The target was the bacterial transcriptional regulator EcmrR: SMLYQAALKEIPECIVYSKRFIVPDFSSYIKLIPPIGQEVMKANPGLTLTTPAYCFTLYHDKEYKEKNMDVEFCEAVNDFGKNEGNIIFQVIPAITAVTVIHKGPYDSLRNAYIYLMQWVEDNGYLLTNSPRESYIDGIWNKQDSAEWMTEIQFPVEKV

The starting nanobody, numbered sequentially along its chain, was: QVQLQESGGGLVQPGGSLRLSCAASGFIVGNYVMSWVRQAPGEGREWVSSIMGTMGFAYYDDSVKGRFTIARDNVKNTLYLLMDSLKSDDTAVYYCTTKAKGEGEKEPRRVWGQGTQVTVSS

Structure prediction before any mutation:
């Protein structure tokens, strides 16, 4: 079984480019991501990503879903650029988050969400905004899906 | 002091609908993870759904996803479970539960309601 270890983190404010979609499923969504970066960089030739990189999905639905999802892809950049179609630049606020690392393929990610739900209940925290799903390692840099790493970040405050 | 009381159960035909209510006192439902749990005769307790956070973020067991909706009303301090497309497998006593801190308590504790019976007759 997967062992999760919660950590509290401060995640700083960042400037992102972002695009929001209603997608039928994750596989459809992932195909939409590379063109976003290509389009925004074409419109903004001097644009640079932060170091370290920080990309994440915001889940806008009021429930955990795996179909017909309202998702927003975000990637942190060093400066504002010019919007391009439905790709916008915005500031994502700093948060205190309780986080876990999910190692492995995406099909059991719900276990990380359930773990964090129990953690916030047990420790007296309140979820204050949409969870963020940050992709640390995946198919682009690790062939073995057992080595993929995804951090789930729950924005919280103490109750 | 800290109390939960369920209501709204009953006998319903397969495919029918019910709305369960859970009145809370001694704490504000919006500040806590609120959950529905059910227990069929001779079975252990089975988690059904939870709602949490300022936005009302919900999670559901796969067996009820798409059929049940968890909701809350912070003004009435009440948790709901809206059940549609009921099946015989949904027959159980339904409990609401939370880990809440009452006035004067230093640590949260698990609180259960008395339960409400849902029977889906074939």
């Amino acid at each position: 079984s997967m062992l999760y270890q919660a950590a509290l983190k401060e995640i700083p404010e960042c400037i992102v480019y972002s695009k929001r979609f209603i997608v039928p499923d994750f596989s459809s969504y992932i195909k939409l991501i590379p063109p976003i970066g290509q389009e925004v960089m074409k419109a903004n030739p001097g644009l640079t990503l932060t170091t370290p990189a920080y990309c994440f999905t915001l889940y806008h639905d009021k429930e955990y879903k795996e179909k017909n999802m309202d998702v927003e892809f975000c990637e942190a950049v060093n400066d504002f650029g010019k919007n391009e179609g439905n790709i916008i630049f915005q500031v994502i606020p700093a948060i205190t988050a309780v986080t876990v690392i999910h190692k492995g393929p995406y099909d059991s990610l719900r276990n990380a969400y359930i773990y964090l739900m129990q953690w916030v209940e047990d420790n007296g925290y309140l979820l204050t905004n949409s969870p963020r799903e940050s992709y640390i390692d995946g198919i682009w840099n690790k062939q073995d899906s057992a080595e993929w790493m995804t951090e789930i970040q729950f924005p919280v405050e103490k109750v | 002091q800290v109390q939960l009381q369920e209501s709204g159960g009953g006998l319903v035909q397969p495919g029918g609908s019910l709305r369960l209510s859970c009145a809370a006192s001694g704490f504000i439902v919006g500040n806590y993870v609120m959950s529905w749990v059910r227990q069929a005769p001779g079975e252990g307790r089975e988690w059904v759904s939870s709602i949490m956070g300022t936005m009302g973020f919900a999670y559901y067991d796969d067996s009820v996803k798409g059929r049940f909706t968890i909701a809350r009303d912070n003004v009435k301090n009440t948790l709901y479970l809206l059940m549609d497309s009921l099946k015989s497998d949904d027959t159980a006593v339904y409990y609401c539960t939370t880990k809440a801190k009452g006035e004067g308590e230093k640590e949260p504790r698990r609180v259960w309601g008395q339960g409400t019976q849902v029977t889906v007759s074939s």

The structures and binding effects described here, however plausible, were computed and not measured.

With N31->D in place, predicted binding was far weaker than for the starting nanobody, which remained the working design. In the binder's CDR1 loop, N31 had rested against target V159, and the mutant had no reliable bound structure. Aspartate is about the size of asparagine, so the likely cost was a negative charge beside a nonpolar side chain.

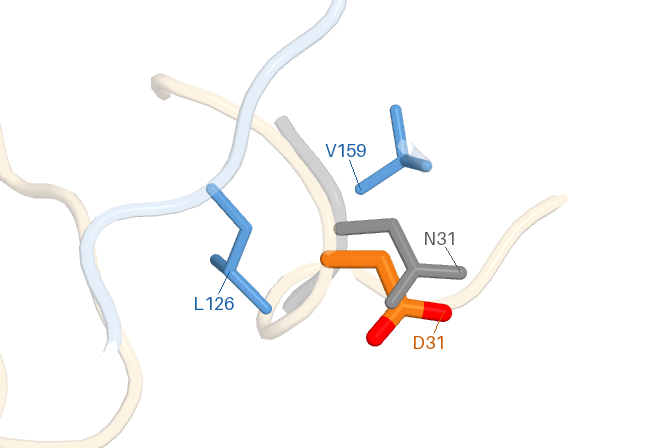
N31->D near target L126 and V159, with the old side chain gray, the new one orange and target residues blue. Dashes in these pictures mark polar contacts in a single prediction; some don't hold up in repeat predictions, and the text doesn't count them.

Predicted binding by the T98->M mutant trailed far behind that of the working design. Binder T98, at the base of CDR3, had only grazed target E121, so lost contact hardly explained the result. The longer methionine may have disturbed the footing of the loop, but the mutant could not be placed with confidence.

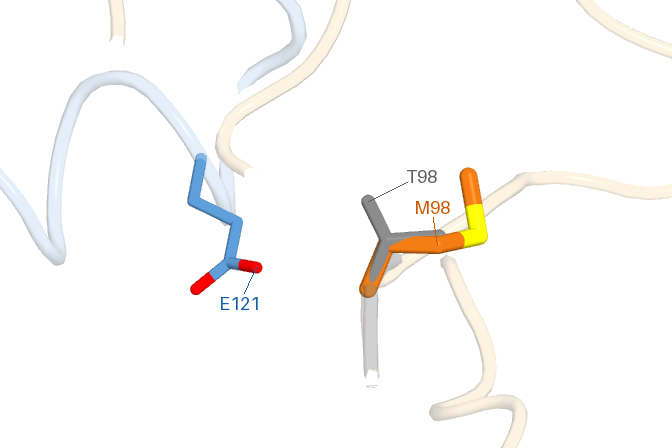
T98->M laid onto the earlier design's pose, with target E121.

On a quick computational pass, V33->P/F57->L seemed to hurt binding badly. Binder V33 in CDR1 had leaned on target E121, while F57 in CDR2 had lain against target K62, E63, Y64, L127 and P131. No dependable complex emerged. Proline restricts the backbone and leucine removes an aromatic ring, but this mutant alone could not separate their effects.

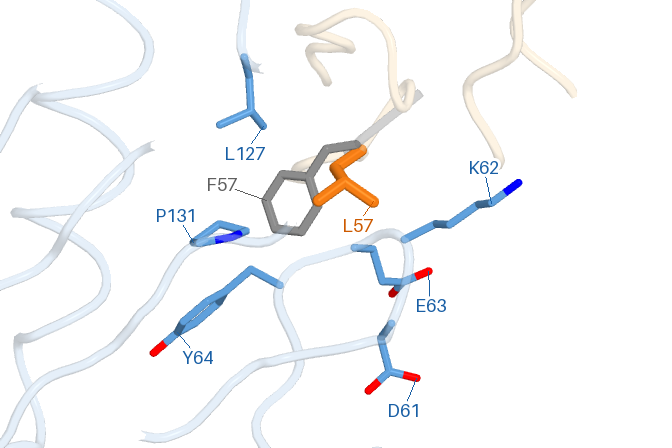
F57->L from the double mutant, laid onto the earlier design's pose, with target D61 to Y64, L127 and P131.

Grafting R110->H onto the working design loosened its predicted grip on the target. The binder's R110, in CDR3, had formed a salt bridge with target E121. Histidine is shorter and mostly uncharged at neutral pH, so it probably could not sustain that pairing, although the mutant's placement was uncertain.

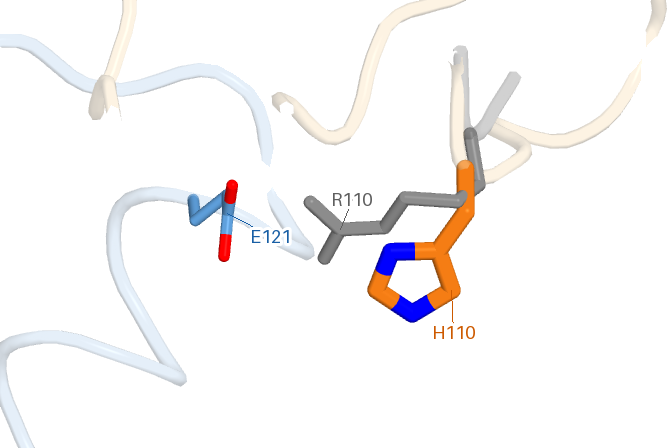
Binder R110->H laid onto the earlier design's pose, with target E121.

According to the calculations, A58->Y/K99->R appeared to compromise binding severely. Binder A58 in CDR2 had made backbone-to-backbone hydrogen bonds with target K62 and Y64 and touched E63. Binder K99 in CDR3 had contacted target E121, including through a backbone hydrogen bond, and formed a salt bridge with D122. Tyrosine may have crowded the paired backbones, or arginine may have fitted the acidic patch poorly. With two replacements and no trustworthy structure, neither could be singled out.

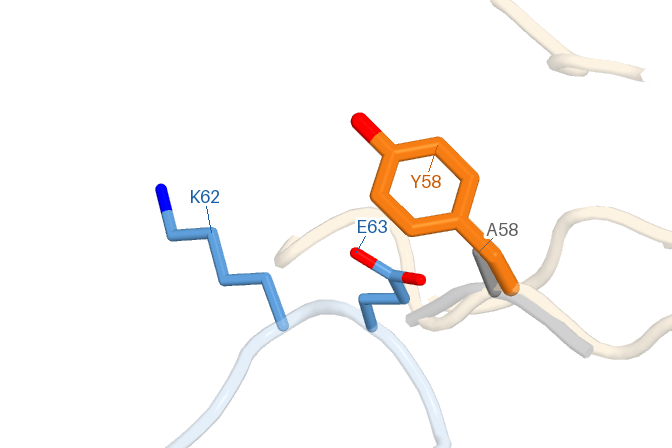
A58->Y from the double mutant, beside target K62 and E63.

With R110->K in the binder, modelled binding was much weaker than for the working design, and no clear binding mode remained. Lysine kept the positive charge, so charge alone seemed insufficient. The salt bridge to target E121 may have depended on arginine's reach and its flat guanidinium group, which can donate paired hydrogen bonds. The contacts did not explain why lysine fared worse than histidine.

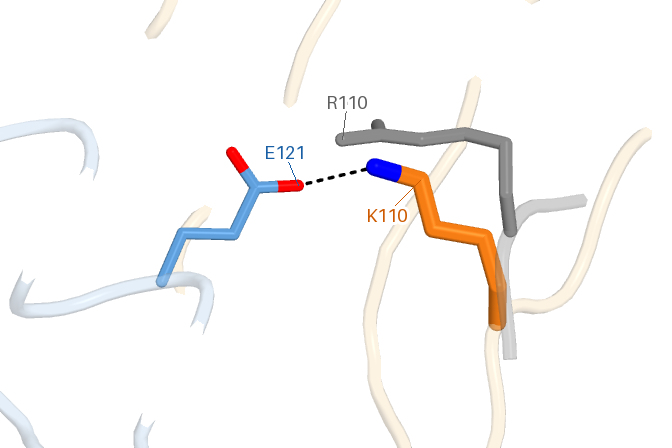
Binder R110->K beside target E121.

Computed binding by the M55->W mutant fell short of the working design's. Binder M55 in CDR2 had lain along target L127 and N129. A large, rigid indole may have been harder to accommodate there than a flexible methionine, though the new contacts could not be established.

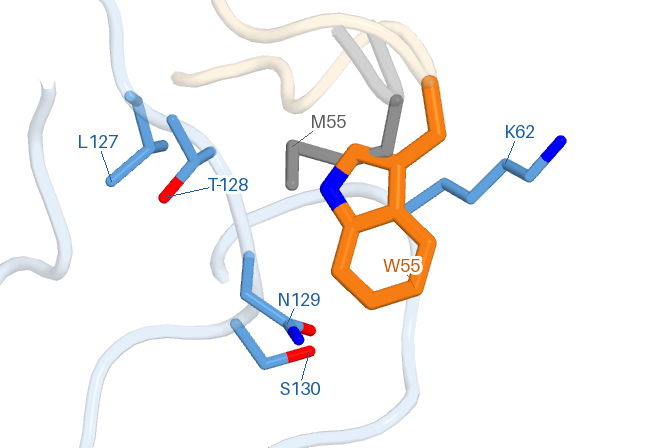
M55->W with target K62 and L127 to S130.

A quick look at the prediction for F57->L alone suggested that it helped binding greatly, and this mutant became the working design. Leucine kept the contacts with target K62, E63 and P131 but gave up those with Y64 and L127. Elsewhere, binder V33 gained target M117, while binder N31 eased away from target V159 and binder A58 from target E63.

Lost contacts therefore need not mean a poorer design. The smaller side chain plausibly let CDR2 settle more comfortably against the target's loops. The result also pointed to V33->P as the damaging half of the earlier pair.

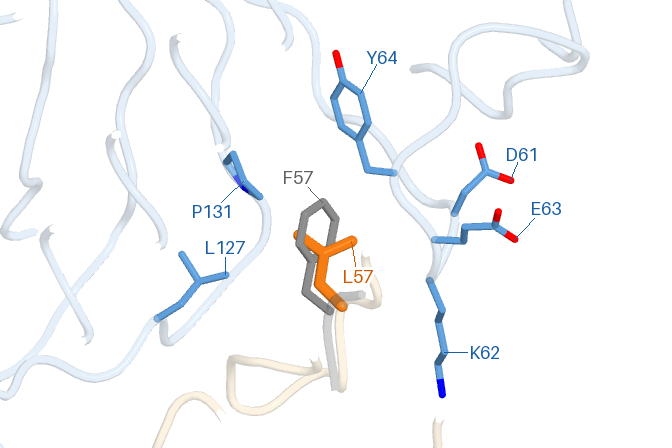
F57->L among target D61 to Y64, L127 and P131.

Grafting N31->D onto the new working design greatly loosened its modelled hold. Binder N31 now only brushed target L126 and V159, yet aspartate again left no convincing complex. Such light contact did not account for so large a penalty, which suggested that the added charge was the trouble.

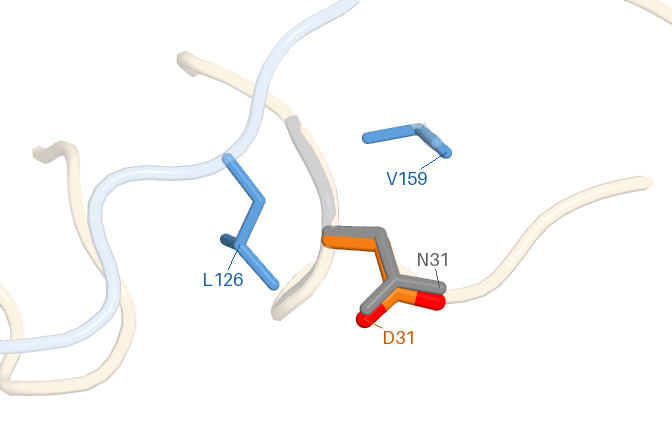
N31->D laid onto the earlier design's pose, with target L126 and V159.

In the calculations, V29->I/P108->L appeared to boost binding, and both replacements were carried forward. Binder position 29 in CDR1 made no lasting contact with the target as either residue. In CDR3, P108 had skimmed target D122 and G124, whereas L108 settled against N123 and G124. Binder N31 also regained target V159, L57 regained target L127, and Y59 reached target I114.

The new packing made L108 the more obvious explanation. Neither replacement was tried alone, however, and I29 could have helped by supporting its loop from within.

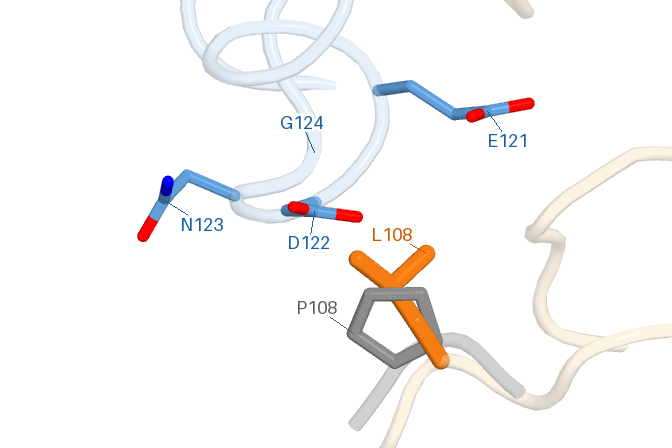
P108->L from the double mutant, beside target E121 to G124.

With N31->D added to this working design, binding was predicted to be far weaker. Binder N31 had been back against target V159, and the mutant once more lacked a credible bound arrangement. The same result in three backgrounds strengthened the inference that this site tolerated a neutral amide much better than a carboxylate.

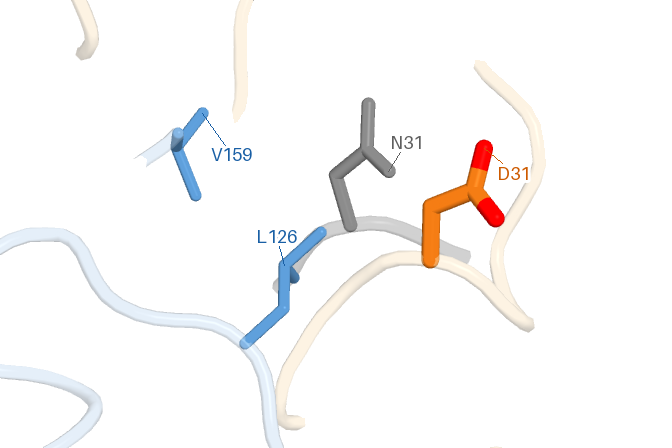
N31->D beside target L126 and V159.

Predicted binding by the G30->R mutant resembled that of the working design, and the replacement was not kept. Glycine and arginine at this CDR1 position both made only glancing contact with target L126. The long side chain presumably pointed toward solvent, where it added little and cost little.

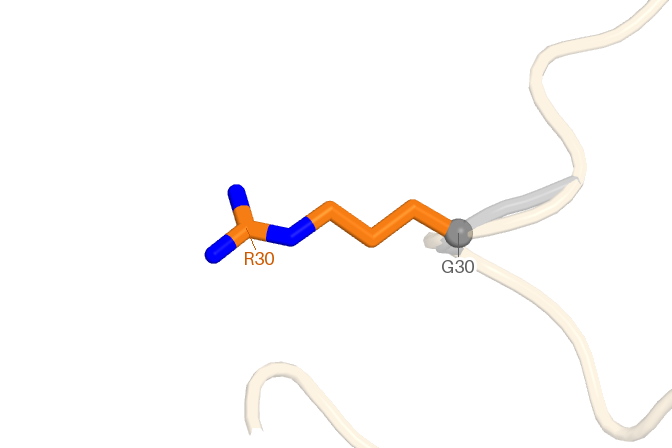
G30->R, with no target residue close enough to be drawn.

On a quick pass through the modelling, binder R110->W seemed to hurt binding severely. Tryptophan had no charge with which to replace the salt bridge to target E121, and the mutant found no well-defined position on the target. Histidine, lysine and tryptophan had thus all fallen short, consistent with a need for both the charge and the shape of arginine.

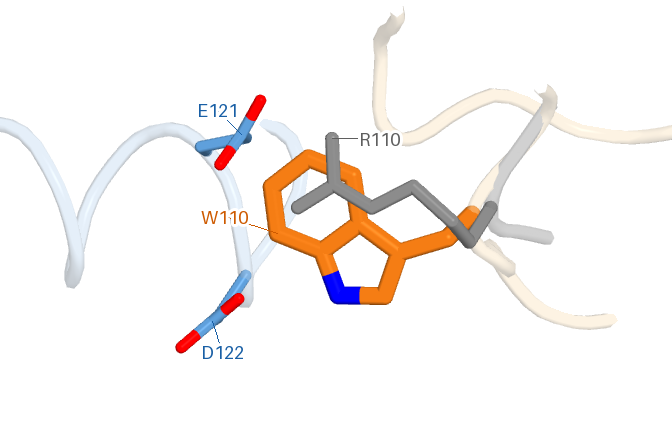
Binder R110->W laid onto the earlier design's pose, with target E121 and D122.

Grafting K99->H onto the working design sharply weakened its expected grip. Binder K99 had pressed against target E121 and D122 and formed a salt bridge with the latter. The mutant's contacts were unresolved, but a short, largely neutral histidine was probably a poor partner for two neighbouring carboxylates.

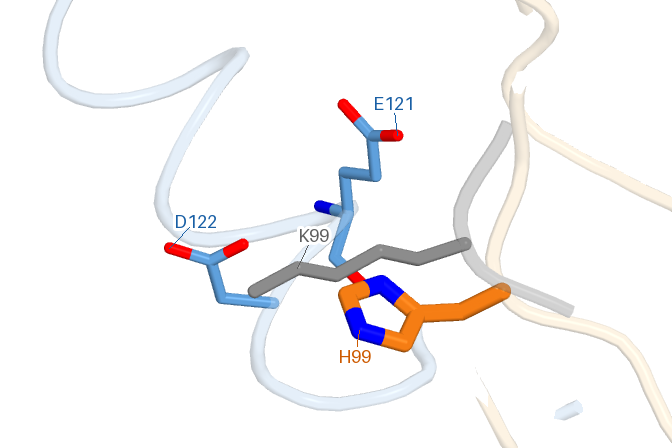
K99->H beside target E121 and D122.

As computed, M55->E appeared to boost binding, and it joined the working design. The binder's methionine had packed against target L127 and N129, whereas glutamate merely grazed target K62. The contacts alone did not explain the gain. Glutamate may have felt a loose attraction to that lysine, or suited a partly exposed site better than methionine or tryptophan, but no salt bridge was seen.

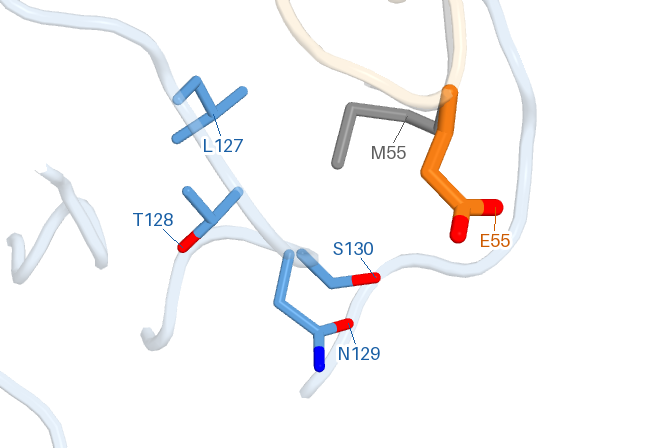
M55->E with target L127, T128, N129 and S130.

With G53->E/E55->H in place, predicted binding was far weaker than for the working design, which was retained. In CDR2, G53 had lightly touched target L126 and L127, and E55 had lain near target K62. The mutant gave no reliable complex. A side chain at 53 may have crowded the target or strained the loop, and histidine may have undone the benefit of glutamate at 55, but the two effects were not separated.

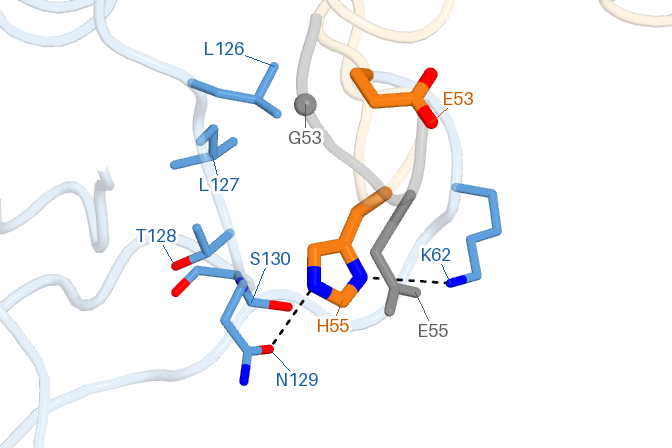
G53->E/E55->H with target K62 and L126 to S130.

The best design overall carried V29->I/M55->E/F57->L/P108->L, had a confidently modelled interface, and was predicted to bind far better than the start. Its sequence was: QVQLQESGGGLVQPGGSLRLSCAASGFIIGNYVMSWVRQAPGEGREWVSSIMGTEGLAYYDDSVKGRFTIARDNVKNTLYLLMDSLKSDDTAVYYCTTKAKGEGEKELRRVWGQGTQVTVSS

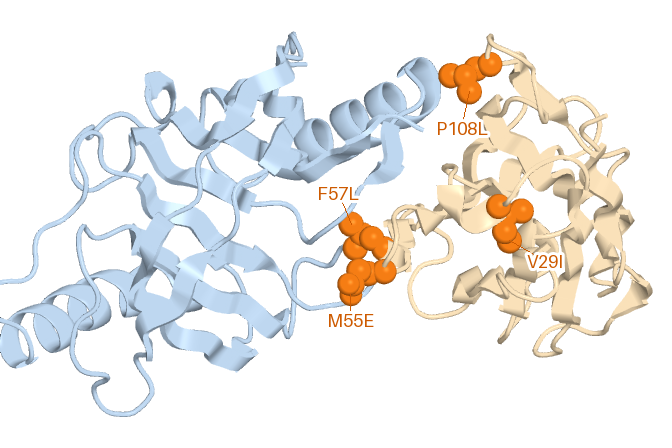
The whole final complex, with the target pale blue, the binder pale orange and the side chains that differ from the start as orange spheres.

Taken together, the predictions favored a binder with nonpolar packing around target M117, flanked by backbone pairing and salt bridges. Binder V33, S50, M52 and Y59 gathered on M117, with M52 also reaching target L127 and F154, and Y59 reaching target Y64, Y113 and I114. CDR2 paired its backbone with the target's, T54 with L127 and A58 with K62 and Y64, and framework D62 formed a salt bridge with the target's R110. None of these binder positions was varied alone, so their roles rested mainly on the modelled structure.

Against target E121 and D122, the predictions favored long, positive side chains in CDR3, specifically arginine at 110 and lysine at 99. They preferred leucine to phenylalanine at binder position 57, glutamate to methionine or tryptophan at 55, and neutral asparagine at 31. Leucine at 108, against target N123 and G124, was favored in company with isoleucine at binder position 29, while position 30 tolerated arginine without benefit. In the binder, they argued against aspartate at 31, methionine at 98, probably proline at 33, the pairs A58->Y/K99->R and G53->E/E55->H, and giving up either CDR3 salt bridge.